The starting design is an 89-residue minibinder that lays two helices across its target, a TOBE domain-containing protein from Rhodobacterales. All structures and effects on binding described here are computed, and none has been measured in a laboratory.

Target: MNFLSVTKTADRLMFGDGQSVAASGKLAELPNGNYMAGFRPNHLEIAKHSPDALEFTATLSVTEITGSETFVHLDHHGERWVGLIHGVHSLDIGKPITVHLDPSHVYIFGEDGRLFAPASYALAA

Starting design: SRRRREEEARRLFFRLLSILEIMRTFLRQMRRILRMIEAARRRGGGDDDDEDIRALREFYRELRREFEKIFRAAERVMDEFEELLERLQ

The binder's first helix crosses target strand residues V62, F71, H73 and V82, then passes M1 and F3. Its second helix runs back over the target's L115, F109, R40 and P41. Each candidate is compared with the parent sequence, the best design up to that point, and changes always refer to the binder.

Binder I70, in the second helix, rests against target E64 and F71. What does I70V do?

Prediction: The change is expected to reduce affinity. Valine still meets F71 but no longer reaches E64, so the missing carbon may leave this patch less well filled.

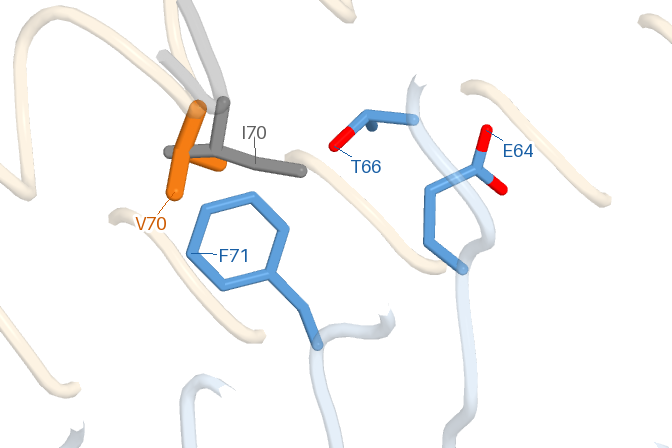
I70V beside target E64, T66 and F71, with the old side chain gray, the new one orange and target residues blue. Each close-up shows one of several predicted models, with close polar atoms joined by dashes; the discussion ignores those that don't recur across predictions.

Binder L63, in the same helix, touches target P41. How does L63M fare?

Prediction: It is computed to be favorable and joins the parent sequence. Methionine keeps P41 and adds target M1, probably because its longer, flexible chain can bridge both nonpolar surfaces.

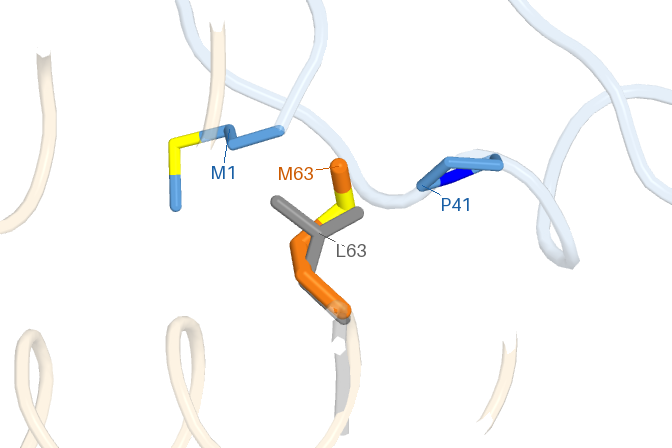
L63M with target M1 and P41.

Binder F14 and E58 have no lasting target contact, while A73 grazes target E64 and T66. What follows from F14L, E58D and A73F together?

Prediction: The combination is predicted to be neutral and is not kept. The new ring lies against target E64 and T66, but binder S18, E21 and I70 each lose a contact, perhaps offsetting that gain.

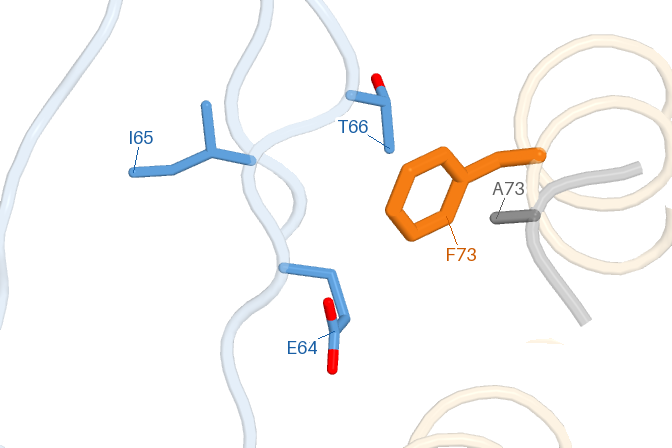
A73F with target E64, I65 and T66.

In the first helix, binder I19 touches target E64, and I22 touches V62 and F71. In the second, D52 meets target L115. What about I19L, I22M and D52E?

Prediction: This candidate scores below the parent sequence. Methionine spreads onto target T63, E64 and V72, leucine keeps E64, and glutamate hydrogen-bonds to the L115 backbone. Binder S18, K69 and I70 lose contacts, however, suggesting that the new side chains disturb their neighbors' fit.

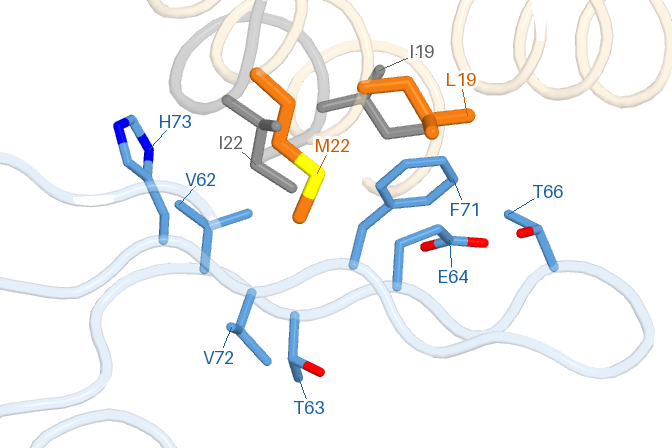
I22M and I19L with target V62, E64, F71 and nearby residues.

What happens with I22M alone, replacing the isoleucine that sits on target V62 and F71?

Prediction: It is predicted to be harmless, with no clear gain, so the parent sequence stays. Methionine adds target V72 and H73 while binder E21 loses H73. Either nonpolar side chain seems to suit this site.

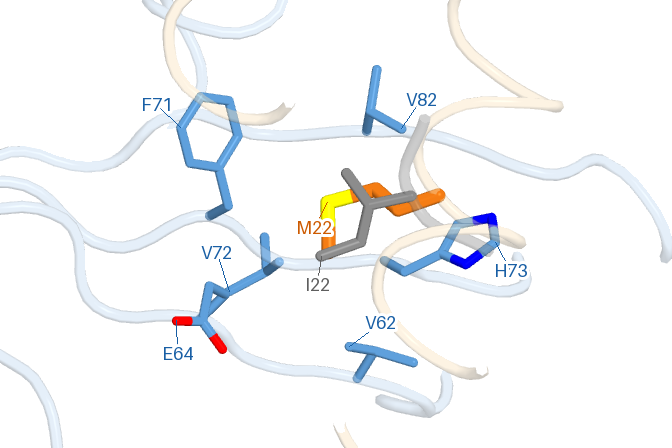
I22M with target V62, F71, V72 and H73.

Binder S18 touches target V62, E66 lies against P41, N42 and L84, and A73 just reaches E64 and T66. How do S18G, E66N and A73F perform together?

Prediction: They are expected to enhance affinity greatly, and all are carried forward. Phenylalanine covers target E64 and T66, while glycine and asparagine make only faint contacts. The contacts do not explain so large a gain. A73F was in a neutral candidate earlier, so the other changes may matter, but none is isolated.

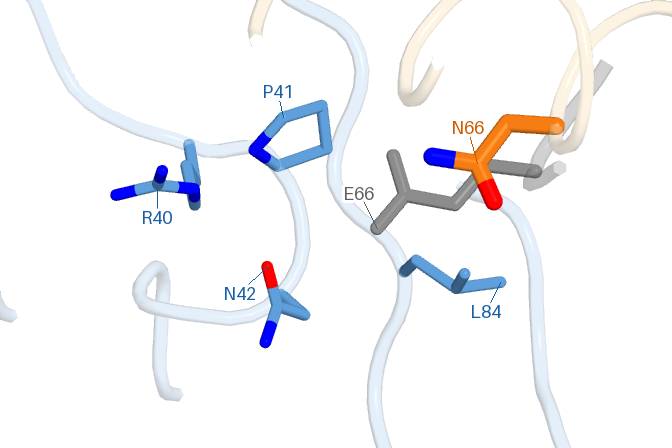
E66N with target R40, P41, N42 and L84.

Binder M36, in the first helix, contacts target F3, M36, F109 and G113. Binder R43 forms a salt bridge with target D112, and D52 hydrogen-bonds to the L115 backbone. What do M36P, R43I and D52E bring?

Prediction: The set is predicted to be strongly deleterious. Proline retains only G113, isoleucine leaves the target, and glutamate hardly reaches L115. Proline lacks the backbone hydrogen a helix needs, so distortion may compound these losses.

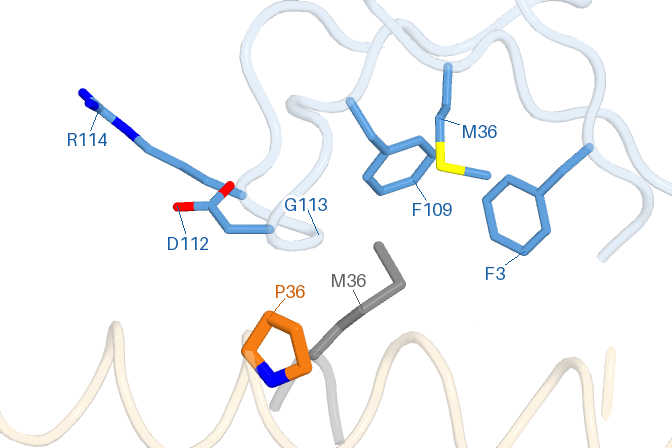
M36P with target F3, M36, F109 and G113.

Binder R24, in the first helix, has no persistent partner on the target. Does R24Q matter?

Prediction: It is predicted to be neutral and is set aside. Glutamine makes no lasting contact either, which probably explains why removing the charge has little effect.

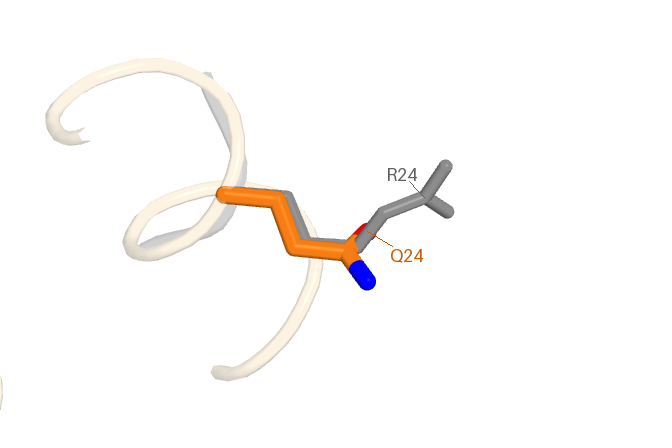
R24Q, with no target residue close enough to be drawn.

Binder R32 touches target F3 and M36 and pairs with E79. Binder D52 bonds to the target's L115 backbone, and I70 meets F71. What is the effect of R32I, D52E and I70A?

Prediction: Together they are computed to be unfavorable. Isoleucine keeps only F3, while the other two positions retain their partners. The lost salt bridge and the smaller side chain against F71 are both plausible causes.

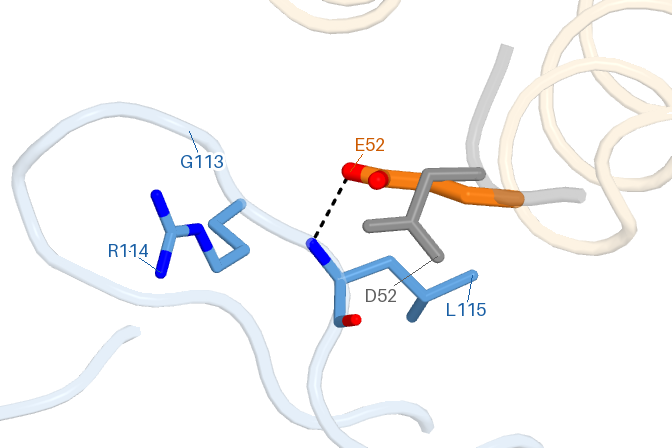
D52E with target G113, R114 and L115.

Binder R43 engages target D112 through a salt bridge and a backbone hydrogen bond, but also lies against the like-charged R114. How does R43K compare?

Prediction: It scores level with the parent sequence, which is retained. Lysine keeps the salt bridge and gives up both the hydrogen bond and the R114 contact, possibly an even trade.

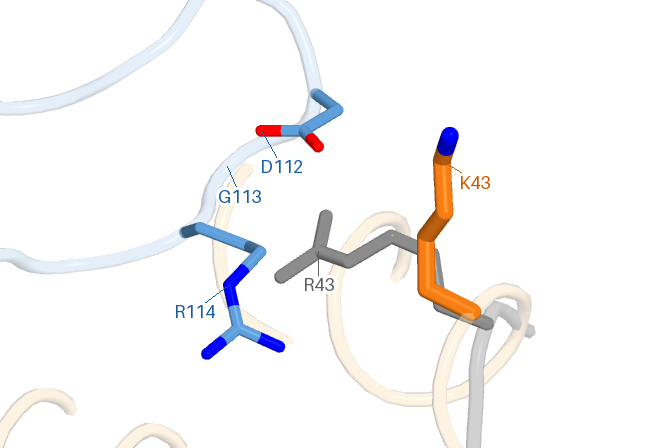
R43K with target D112, G113 and R114.

Binder I22 contacts target V62, F71 and H73, and T25 hydrogen-bonds to H73. Binder F59 sits among target M1, R40, Y107 and F109. What comes of I22W, T25W and F59V?

Prediction: This candidate is expected to reduce affinity sharply. The tryptophans touch a broad area, but position 25 loses its hydrogen bond, as binder Q29 does with target N2 and R80. Valine loses R40 and F109. The likely picture is crowding under one helix and a gap under the other.

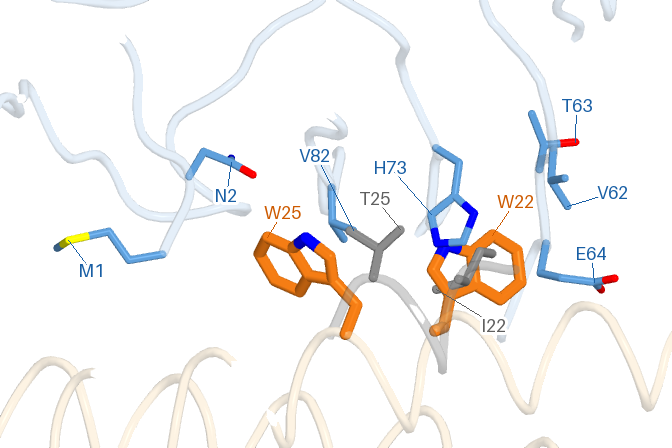
I22W and T25W with target M1, N2, V62, H73 and V82.

Binder F26 lies on target F71 and V82, M36 on the patch around F3 and F109, and R43 beside D112 and R114. Where do F26A, M36L and R43Y leave the design?

Prediction: They are predicted to be neutral overall and are not adopted. Alanine only brushes V82, leucine loses F109, and tyrosine touches D112 and R114 without a salt bridge. Binder M63 shifts toward target V82, perhaps compensating for the missing ring.

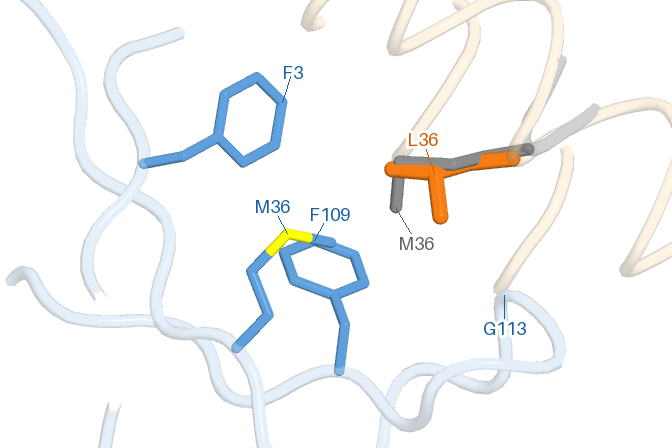
M36L with target F3, M36, F109 and G113.

Along the first helix, binder E21 grazes target V62 and H73, I22 sits against V62, F71 and H73, and I33 lightly meets M1 and F3. What do E21Y, I22Y and I33P do?

Prediction: They are predicted to be very harmful. No reliable bound arrangement emerges, so new contacts cannot be read. A proline within the helix and a bulky ring at position 22 are both suspects.

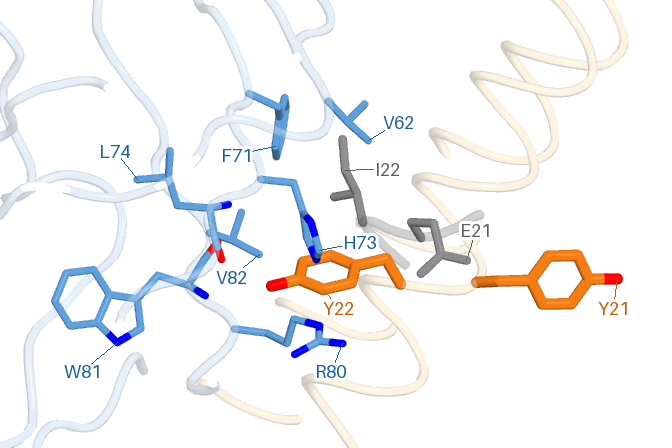
I22Y and E21Y laid onto the parent's pose, with target V62, F71, H73 and R80.

Binder R28 sits close to the like-charged target R80. Binder I22 still meets V62, F71 and H73, and I33 skims M1 and F3. How about I22M, R28D and I33L?

Prediction: This candidate scores above the parent sequence and replaces it. Methionine keeps the same partners, leucine grazes M1, and aspartate makes no steady contact. Since I22M was neutral in an earlier parent, relief of repulsion from R80 is a reasonable explanation, though R28D is never tried alone.

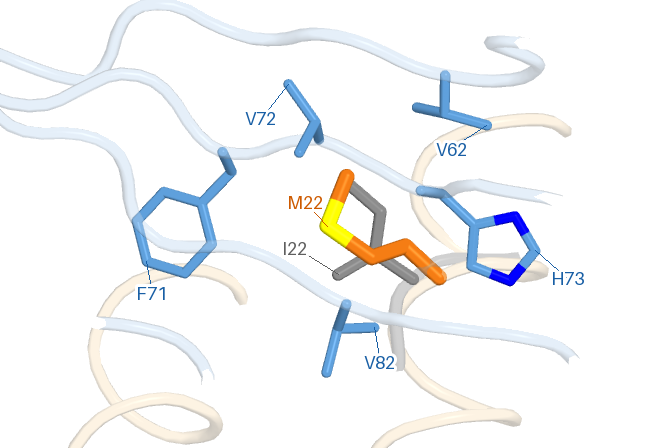
I22M with target V62, F71, H73 and V82.

Binder Q29 hydrogen-bonds to target N2 and to the backbones of M1 and R80. Binder R24 is free of the target, and D52 touches L115. What results from R24W, Q29E and D52T?

Prediction: The set is computed to be highly unfavorable. Tryptophan finds no partner and threonine gains a bond to the L115 backbone, but position 29 loses its hydrogen bonds. Charged glutamate cannot donate them as glutamine's amide can, making Q29E the likeliest cause.

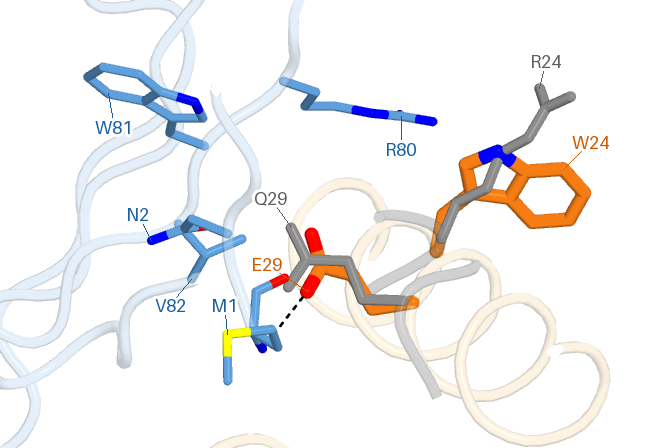
Q29E and R24W with target M1, N2 and R80.

Binder F59 contacts target M1, R40, Y107 and F109, and E62 forms a salt bridge with R40. Binder R24 remains unengaged. What happens with R24K, F59H and E62M?

Prediction: They are expected to reduce affinity. Histidine hydrogen-bonds to R40 but loses F109, methionine cannot make the salt bridge, and lysine stays clear of the target. Placing a polar ring in a largely nonpolar site and removing a charge pair could each be costly.

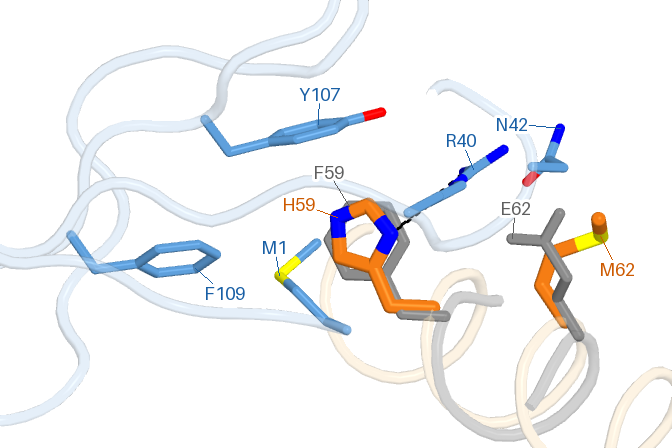
F59H and E62M with target M1, R40, N42, Y107 and F109.

Binder A55, in the second helix, only just reaches target L115. What does A55F do?

Prediction: It is predicted to be neutral and is not kept. The ring contacts target Y107, L115 and P118, and the contacts do not reveal why this brings no gain.

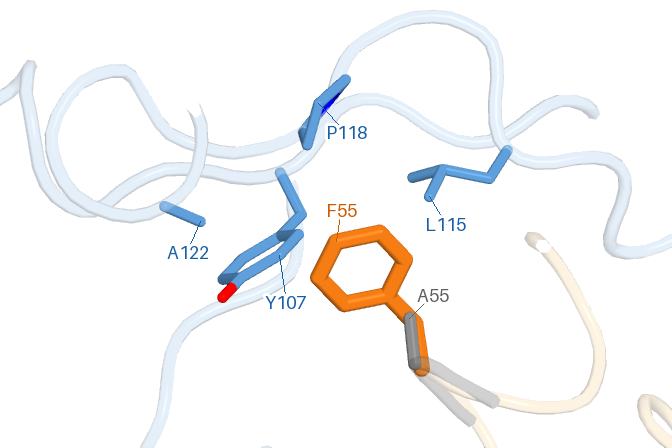
A55F with target Y107, L115, P118 and A122.

Binder E21 is in slight contact with target H73 and R80. How does E21Q fare?

Prediction: It scores about the same as the parent sequence, which stands. Glutamine lies against target V62 and H73, suggesting that this position has little need of a charge.

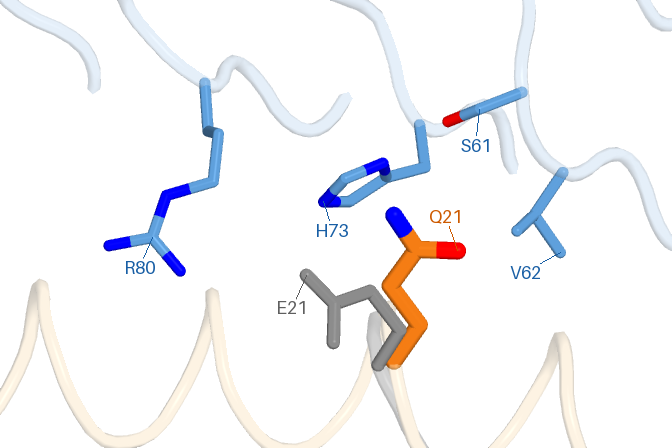
E21Q with target S61, V62, H73 and R80.

The best design carries S18G, I22M, R28D, I33L, L63M, E66N and A73F. It has a confidently modelled interface and scores far above the starting design.

Final design: SRRRREEEARRLFFRLLGILEMMRTFLDQMRRLLRMIEAARRRGGGDDDDEDIRALREFYREMRRNFEKIFRFAERVMDEFEELLERLQ

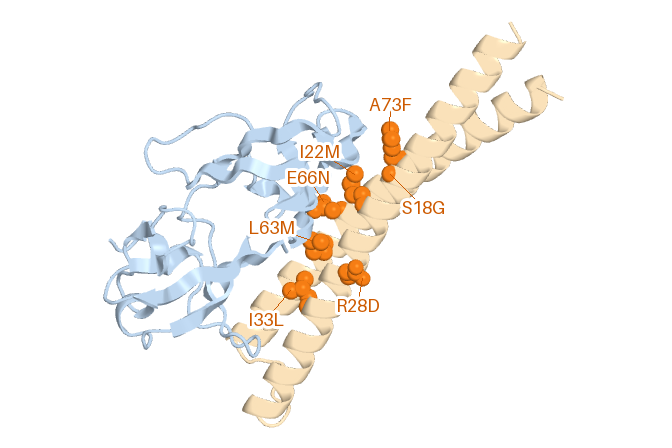
The final complex, with the target pale blue, the binder pale orange and side chains that differ from the start as orange spheres.

Against this target, the predictions favor nonpolar side chains of moderate size around target V62, F71 and H73: methionine or isoleucine at binder position 22, and isoleucine rather than valine at 70. They favor methionine at 63, within reach of target M1 and P41, the only change predicted to be helpful alone. Phenylalanine at 59 appears to suit the site by target Y107 and F109, and methionine or leucine at 36 the patch by F3.

The favored polar contacts come from binder T25 to target H73, binder Q29 to target M1, N2 and R80, and binder E62 to target R40, although the evidence comes from combined changes. Glycine at 18, asparagine at 66 and phenylalanine at 73 are likewise favored as a group, as are the changes that include removing the positive charge near target R80. Binder positions 21, 24, 43 and 55 look more tolerant.

The predictions argue against prolines in the first helix, large rings at 22 and 25, a smaller or polar residue at 59, and loss of the amide at 29. Extra contact alone is a poor guide, since several candidates touch more of the target with no predicted gain in affinity.